Biochemist: The target is a HicA family addiction module toxin from the Terrabacteria group: MGDAGGFPSMKATKLRGILKKELGYKVVPKRGKGSHTVYESEEYGRLVWGFHNKRNLAPREVRNVLVRQVGLTIEQAKEVLNVD

The starting binder is a nanobody: EVQLVESGGGLVQPGGSLTLSCAASGFTVSPYIMAWYRQAPGKKRELVAGIFGNGSTNYMDSVKGRFTISRDNAKNSVYLQMNSLRAEDTAVYYCAARKSPLRRPVDGYDYWGQGTLVTVSS

Here is the predicted structure of the unmutated complex.
């Protein structure tokens, strides 16, 4: 949890799965440039995904996706990550 | 007791403006995801705009640039400023609140108001 305020590290594929399953993000075909993929949720809007599947995301990267890109509070982001 | 009370609906001409208000009691709006939904006759209820705990906002495509959601934490209220109104904006508008960010069906919000009617007509 360390210096990112209690956020975990995790594989990029795990976080992407959480975004799709828990927040309703779906890929937007033929949007995004290069290795970036655009996802869109009816409720949370657009998200730009630039992580390769093999990445193990640092706690700060996980926090930034949920808080900065999605728009959640820190408390809400931690709730999303603790769904199990 | 928790209540969400909408106001500000009415009859307006195309191109006109209205401000909808949603006053909350029994809970504090600031940590909640607050949303405006609308339902036109014969149609399913649809998300219009949302405002999140960190102040970020989201809008359905057809209202972007015309509608603005805002929150006033001191008044425990949420607003929807509607400009450049069109006939297709005619609907009952509902304020809704939920605490959990987890994806849910449309009717999975914790609290709903009773709605305020907006009619856009000559």
């Amino acid at each position: 949890m360390g210096d990112a305020g209690g956020f975990p590290s995790m594989k990029a594929t795990k976080l992407r799965g959480i975004l799709k399953k828990e927040l309703g993000y779906k890929v937007v075909p033929k949007r995004g440039k290069g290795s970036h993929t655009v996802y869109e949720s009816e409720e949370y809007g657009r998200l730009v995904w630039g992580f390769h599947n093999k990445r193990n995301l640092a706690p700060r990267e996980v926090r930034n996706v949920l808080v900065r890109q999605v728009g959640l509070t820190i408390e809400q982001a931690k709730e999303v990550l603790n769904v199990d | 007791e928790v209540q969400l009370v909408e106001s500000g609906g009415g009859l307006v001409q195309p191109g006109g403006s209205l401000t909808l208000s949603c006053a909350a009691s029994g809970f504090t709006v600031s940590p909640y995801i607050m949303a405006w939904y609308r339902q036109a006759p014969g149609k399913k209820r649809e998300l219009v705009a949302g405002i999140f705990g960190n102040g970020s906002t989201n809008y359905m495509d057809s209202v972007k640039g015309r509608f603005t959601i805002s929150r006033d934490n001191a008044k425990n209220s949420v607003y929807l400023q509607m400009n450049s109104l069109r006939a297709e904006d005619t609907a009952v508008y509902y304020c809704a609140a939920r605490k959990s960010p987890l994806r849910r069906p449309v009717d999975g919000y914790d609290y709903w108001g009773q709605g305020t009617l907006v009619t856009v007509s000559s």

With residues numbered sequentially along each chain, how does it sit?

Structural biologist: The structures and binding effects here are all computed, not measured. The binder's Ile33, Phe52 and Asn58 gather around Tyr44 in a target loop. Its Arg98 hydrogen-bonds to that tyrosine and forms a salt bridge with target Glu43. Further along CDR3, Pro101 and Leu102 lie against a mostly helical target surface that includes Glu22, Gln76, Glu79 and Val80.

Biochemist: What happens to binding in the P31D mutant?

Structural biologist: It likely goes up, and this mutant becomes the parent. In CDR1, Asp31 keeps the backbone hydrogen bond that proline made to target Gln76, while binder Gly53 gains a backbone bond with target Gly71. The carboxylate has no evident partner, so removing proline's constraint may simply let the loops settle better.

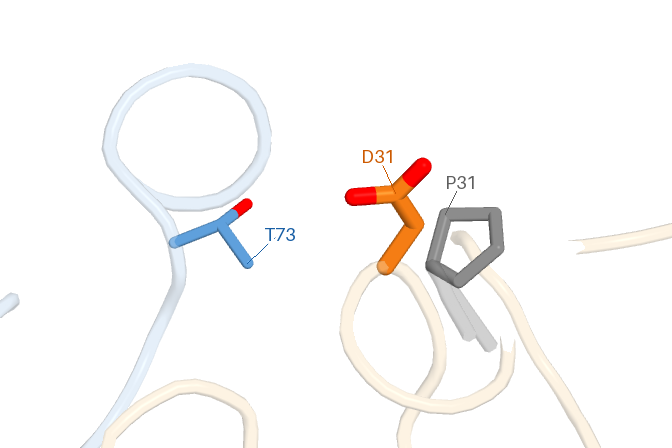
P31D near target Thr73, with the old side chain gray, the new one orange and target residues blue. Throughout, dashed lines are the polar contacts of just the one model drawn; a bond that most other predictions lack is treated as absent in the text.

Biochemist: Does D31P/P105G/G108D strengthen the binder's hold on the target?

Structural biologist: No, predicted binding gets much weaker. This restores proline in CDR1 and changes two CDR3 residues: Pro105, which grazes target Glu43, and Gly108, which has no consistent contact. The mutant cannot be placed reliably on the target, and this result alone cannot separate the three substitutions.

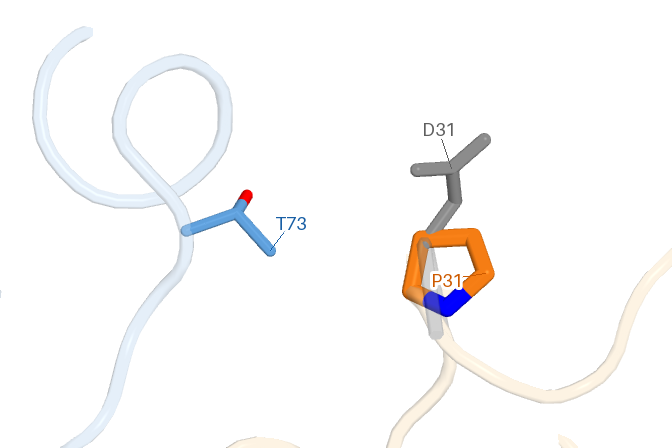
The D31P substitution beside target Thr73.

Biochemist: Gain, loss or no change from F52E?

Structural biologist: A large predicted loss. Phe52 in CDR2 rests against target Tyr44 and Gly71. Glutamate reaches the same residues, but the hydrogen bonds from binder Gly53 to target Gly71 and from binder Tyr109 to target Glu43 disappear. Partly burying a negative charge beside an already acidic loop is probably costly.

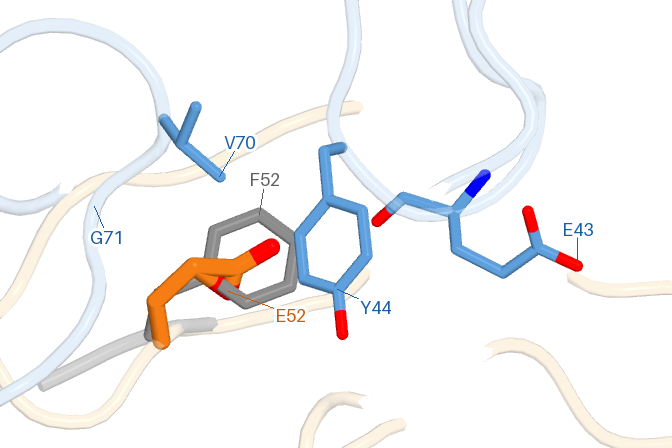
F52E with target Glu43, Tyr44, Val70 and Gly71.

Biochemist: What's N58R likely to do to binding?

Structural biologist: Likely diminish it sharply. In the parent's CDR2, Asn58 hydrogen-bonds to the backbone of target Glu42 and Glu43 and lies against Tyr44 and Gly45. Arginine might seem suited to those glutamates, yet it yields no dependable bound structure. I infer that a short amide fits this stretch of backbone where a long side chain cannot.

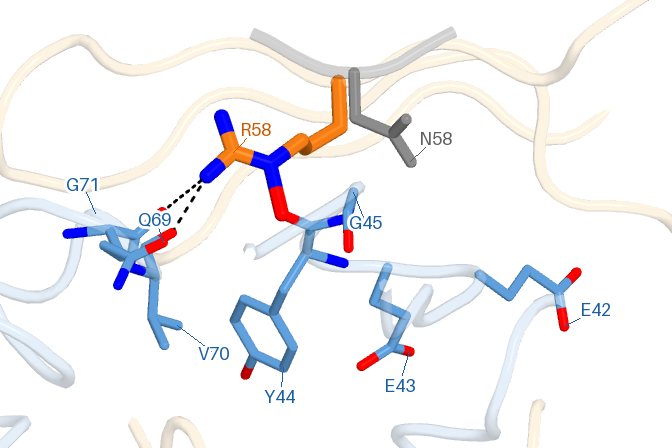
N58R beside the target loop from Glu42 to Gly45.

Biochemist: What does P105G alone do to affinity?

Structural biologist: It is predicted to raise it, so the parent now carries P31D/P105G. Where proline only brushed target Glu43, Gly105 makes a backbone hydrogen bond to it. Binder Tyr37 also bonds to that glutamate, and binder Arg104 gains a bond to the target's Glu22 backbone and contact with Leu23. Glycine offers flexibility and a backbone NH that proline lacks, which may explain the closer fit. The earlier triple mutant's loss therefore probably involves its other substitutions.

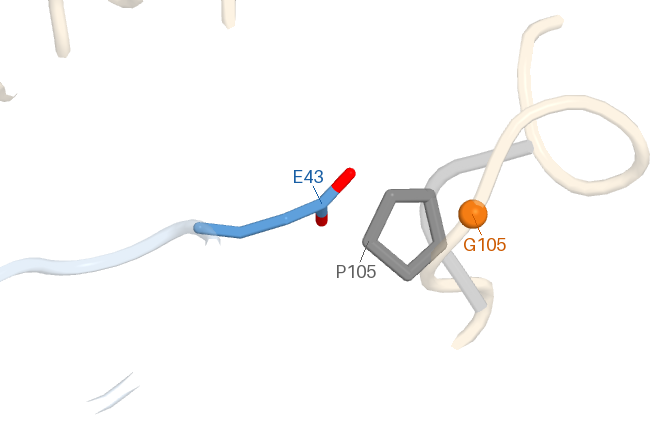
P105G next to target Glu43.

Biochemist: What's the binding verdict on Y32T?

Structural biologist: Unfavorable: weaker predicted binding. Both tyrosine and threonine at this CDR1 position only skim target Gln76. The losses lie elsewhere, in hydrogen bonds from binder Gly53, Asn54 and Lys99 to target Gly71, Arg68 and Gln76, respectively. The aromatic ring may brace the neighboring binder loops.

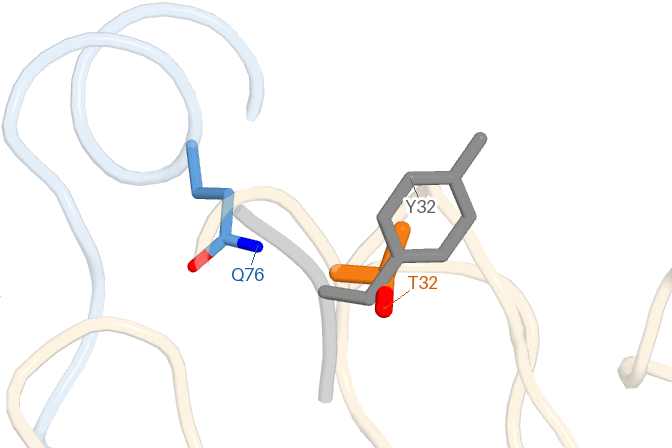
Y32T near target Gln76.

Biochemist: What happens to binding with N58S/S100P/R104Q?

Structural biologist: It likely goes down a long way. In the parent, Asn58 holds the target backbone at Glu42 and Glu43, Ser100 hydrogen-bonds to target Glu79, and Arg104 spans the target's Glu22 and Glu43 regions. The mutant shortens the first, removes the second's hydroxyl and neutralizes the third. No convincing complex emerges, and any of these could be responsible.

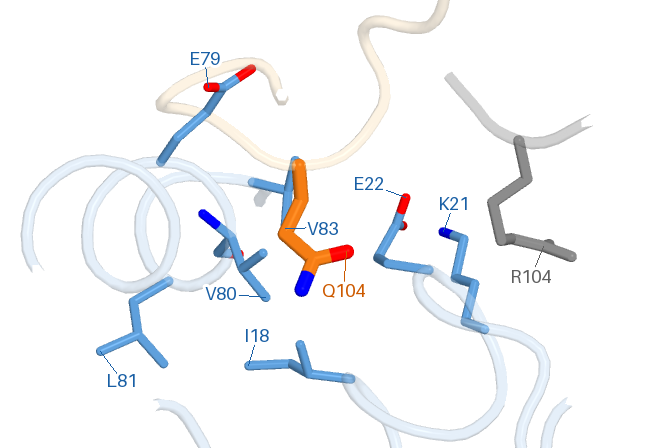
R104Q, with the mutant laid onto the parent's pose, near target Lys21, Glu22, Glu79 and Val80.

Biochemist: Does G105K strengthen binding?

Structural biologist: No, binding is expected to get far weaker. Gly105's backbone bond to target Glu43 goes, and lysine finds no stable partner. Binder Tyr37 and Arg104 also lose their contacts with that glutamate. This part of CDR3 seems to need glycine's small size or flexibility more than an added positive charge.

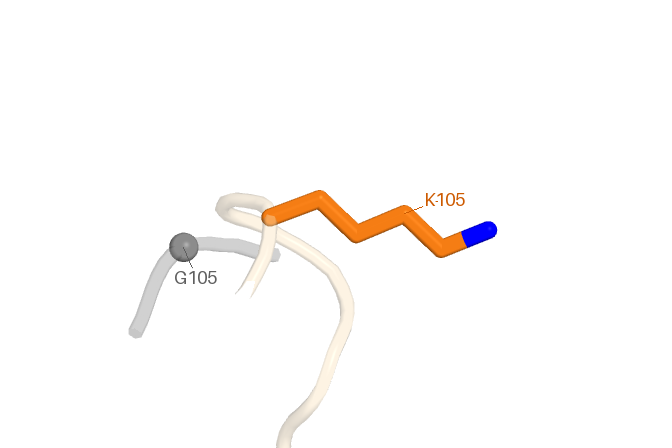
G105K, with the parent laid onto the new pose and no target residue close enough to draw.

Biochemist: Gain, loss or no change from S100R/L102Y/R104H?

Structural biologist: A heavy loss, by prediction. The parent's Ser100 bonds to target Glu79, its Leu102 sits against target Glu22, Glu79 and Val80, and its Arg104 bonds to the Glu22 backbone. Enlarging two CDR3 residues while shortening the third may spoil the loop's fit, but the mutant's placement is too uncertain to tell.

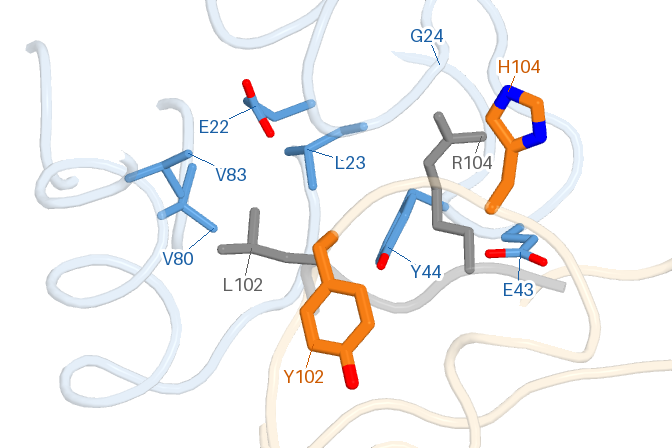
R104H and L102Y among target Glu22, Glu43, Tyr44 and Val80.

Biochemist: What's S56D likely to do?

Structural biologist: Likely diminish binding. Ser56 in CDR2 lightly touches target Val70 and Gly71. Aspartate brushes target Arg68, Gln69 and Gly71 without forming a salt bridge, while binder Asn54 loses its bonds to the Arg68 and Gly71 backbone. A carboxylate may sit poorly beside that stretch's carbonyl oxygens.

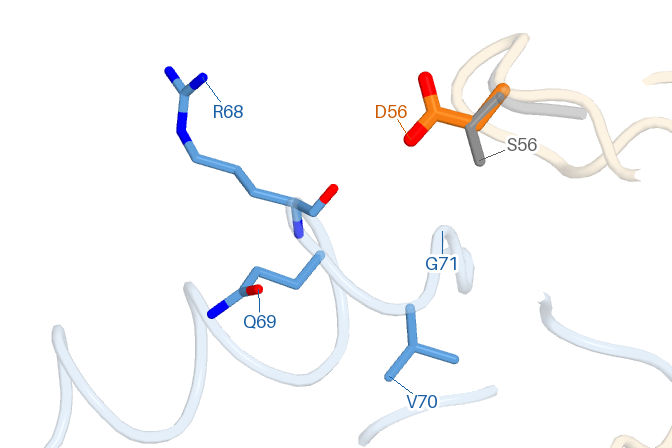
S56D alongside target Arg68, Gln69, Val70 and Gly71.

Biochemist: What does N54Q do to affinity?

Structural biologist: Nothing meaningful; computed affinity holds steady, and the parent stays. Asn54 in CDR2 hydrogen-bonds to the target backbone at Val67, Arg68 and Gly71, whereas the longer glutamine only grazes Gly71 and Thr73. Other hydrogen bonds go too, although binder Pro101 gains contact with target Glu79. The contacts don't explain why this costs so little.

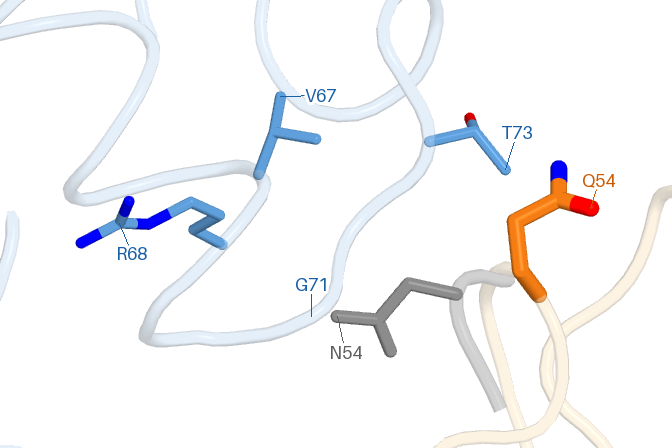
N54Q with target Val67, Arg68, Gly71 and Thr73.

Biochemist: What's the verdict on P101L?

Structural biologist: Strongly unfavorable: much weaker modelled binding. Pro101 in CDR3 nestles against target Leu72, Gln76 and Val80, and its backbone bonds to target Tyr44. Leucine keeps that packing, but its backbone bonds to target Glu79 instead, and hydrogen bonds rearrange across the interface. Proline's compact ring probably sets the loop in a shape that reaches both the helix and the tyrosine.

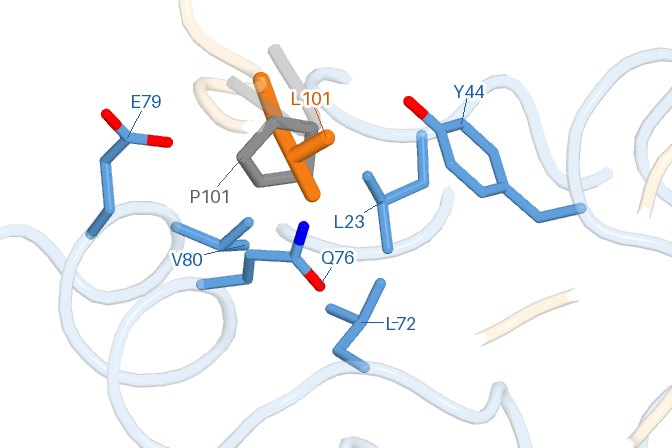
P101L among target Tyr44, Leu72, Gln76, Glu79 and Val80.

Biochemist: What happens to binding in the F52V mutant?

Structural biologist: It likely stays put, and the parent keeps Phe52. Valine contacts target Tyr44 and Gly71 just as phenylalanine does. Taken with the glutamate result, this suggests that the position needs a nonpolar side chain but can do without an aromatic ring.

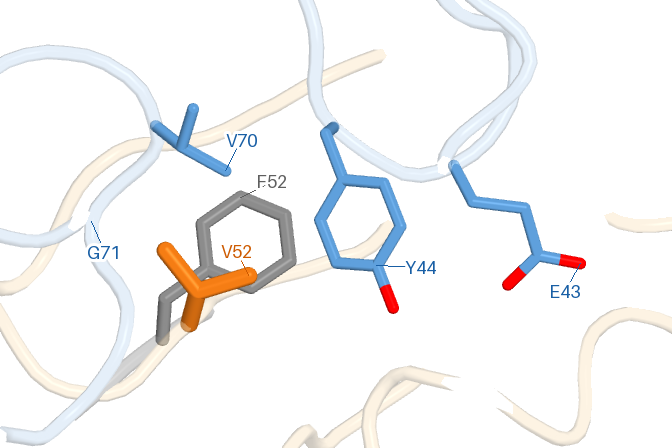
F52V with target Glu43, Tyr44, Val70 and Gly71.

Biochemist: Does L102F tighten the binder's hold?

Structural biologist: No, predicted binding gets weaker. Phenylalanine meets the same target residues as leucine: Glu22, Glu79 and Val80. However, binder Ser100 loses its hydrogen bond to Glu79, and binder Asp31 and Tyr37 lose theirs to target Gln76 and Glu43. The large nonpolar ring may nudge the binder out of position.

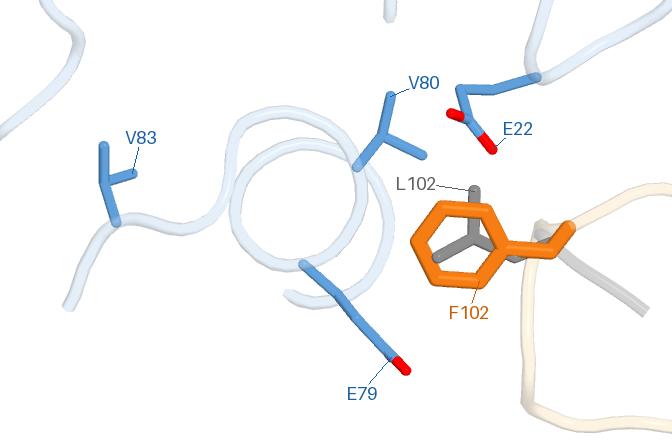
L102F against target Glu22, Glu79, Val80 and Val83.

Biochemist: Gain, loss or no change from Y32T/I33Q/R104H?

Structural biologist: A large computed loss. Y32T is already unfavorable alone. Here the binder also swaps Ile33, a nonpolar contact with target Tyr44, for a polar residue, and gives up Arg104's long reach across target Leu23, Gly24, Glu43 and Tyr44. Without a trustworthy bound structure, I cannot apportion the damage.

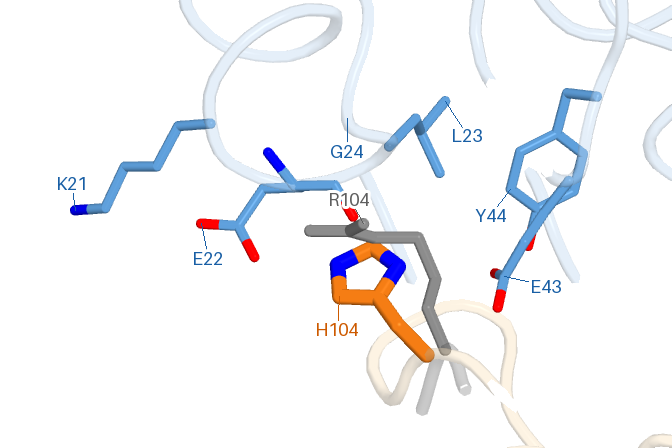
R104H near target Glu22, Leu23, Gly24, Glu43 and Tyr44.

Biochemist: What's G53V likely to do to binding?

Structural biologist: Likely diminish it greatly. Gly53 brings the CDR2 backbone close enough to hydrogen-bond with the backbone of target Gly71. With valine, the binder has no well-defined position on the target. There may be no room for a branched side chain, or the turn may require glycine's backbone angles.

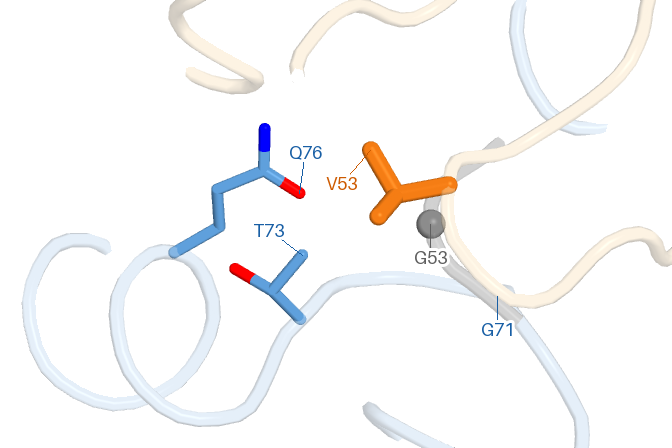
G53V beside target Gly71, Thr73 and Gln76.

Biochemist: What does R98K/L102F/Y109F do to affinity?

Structural biologist: It is expected to lower it. Within CDR3, Lys98 preserves arginine's salt bridge to target Glu43 and hydrogen bond to target Tyr44. Phe102 keeps leucine's partners, and Phe109, like tyrosine, only skims Glu43. Binder Tyr37 loses its bond to that glutamate, as it does with L102F alone, so that substitution could account for the decline.

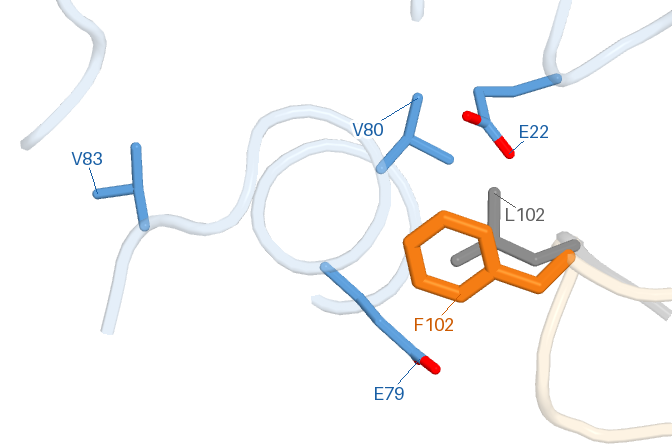
L102F from the triple mutant, with target Glu22, Glu79, Val80 and Val83.

Biochemist: What's the binding verdict on N54H/R98K/L102H?

Structural biologist: Favorable: stronger predicted binding, and all three join the parent. Binder His54 trades asparagine's bonds to the target backbone for packing against target Thr73, and Lys98 retains the links to target Glu43 and Tyr44. His102 stays against target Glu22 and Glu79 but touches Val83 in place of Val80. A polar ring may suit that acidic edge better than phenylalanine does. Still, no substitution is isolated, and binder Tyr37, Gly53 and Asn58 lose hydrogen bonds, so the contacts don't fully explain the gain.

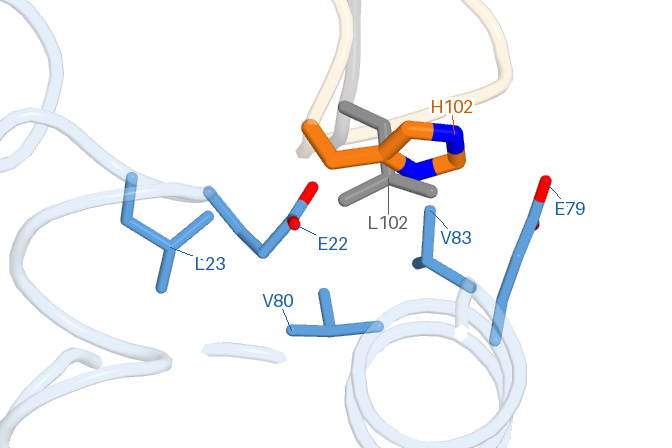
L102H among target Glu22, Leu23, Glu79, Val80 and Val83.

Biochemist: What happens to binding with G53L?

Structural biologist: It likely drops steeply. In this parent, Gly53 has only glancing contact with target Gly71, Leu72, Thr73 and Gln76, yet leucine, like valine, leaves no credible complex. Since the bond to Gly71 is already absent, glycine's value probably lies in its size or backbone geometry.

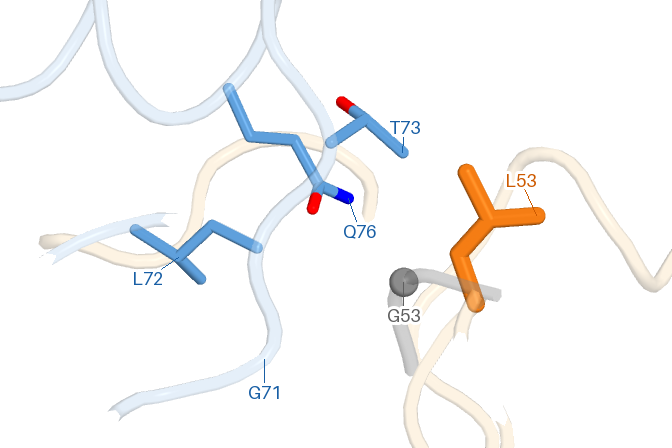
G53L beside target Gly71, Leu72, Thr73 and Gln76.

Biochemist: Which design comes out best overall?

Structural biologist: The one carrying P31D/N54H/R98K/L102H/P105G, which has a confidently modelled interface and is predicted to bind far better than the start: EVQLVESGGGLVQPGGSLTLSCAASGFTVSDYIMAWYRQAPGKKRELVAGIFGHGSTNYMDSVKGRFTISRDNAKNSVYLQMNSLRAEDTAVYYCAAKKSPHRRGVDGYDYWGQGTLVTVSS

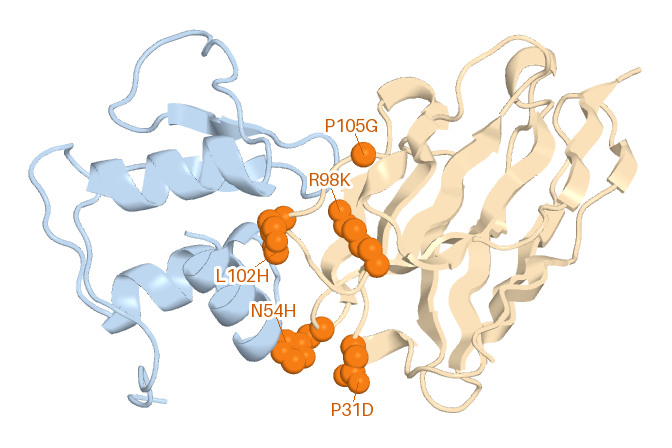
The whole final complex, with the target pale blue, the binder pale orange and side chains that differ from the start as orange spheres.

Biochemist: So what does this target want from a binder?

Structural biologist: The predictions favor a binder built around the target's Glu43 and Tyr44. On the binder, that means a positive residue at 98, lysine or arginine, to engage both; nonpolar side chains against the tyrosine, with isoleucine at 33 and phenylalanine or valine at 52; and the short amide of Asn58 along the target backbone. Gly105 lets the binder's own backbone reach the glutamate.

Against the target's helices, they favor the binder's compact Pro101, the Ser100 hydroxyl, and leucine or histidine at 102, with Arg104 lying over target Leu23 and Gly24. The evidence for Ile33, Lys98, Ser100, His102 and Arg104 comes only from contacts and combined substitutions. Binder Asp31, Tyr32 and Gly53 appear to support loop shape, while position 54 is more forgiving.

They disfavor bulk at binder positions 53 and 105, leucine at 101, phenylalanine at 102, and acidic side chains at 52 and 56. Although the site is rich in glutamate, arginine at 58 and lysine at 105 both sharply weaken predicted binding, so a complementary charge seems useful only where the side chain also fits.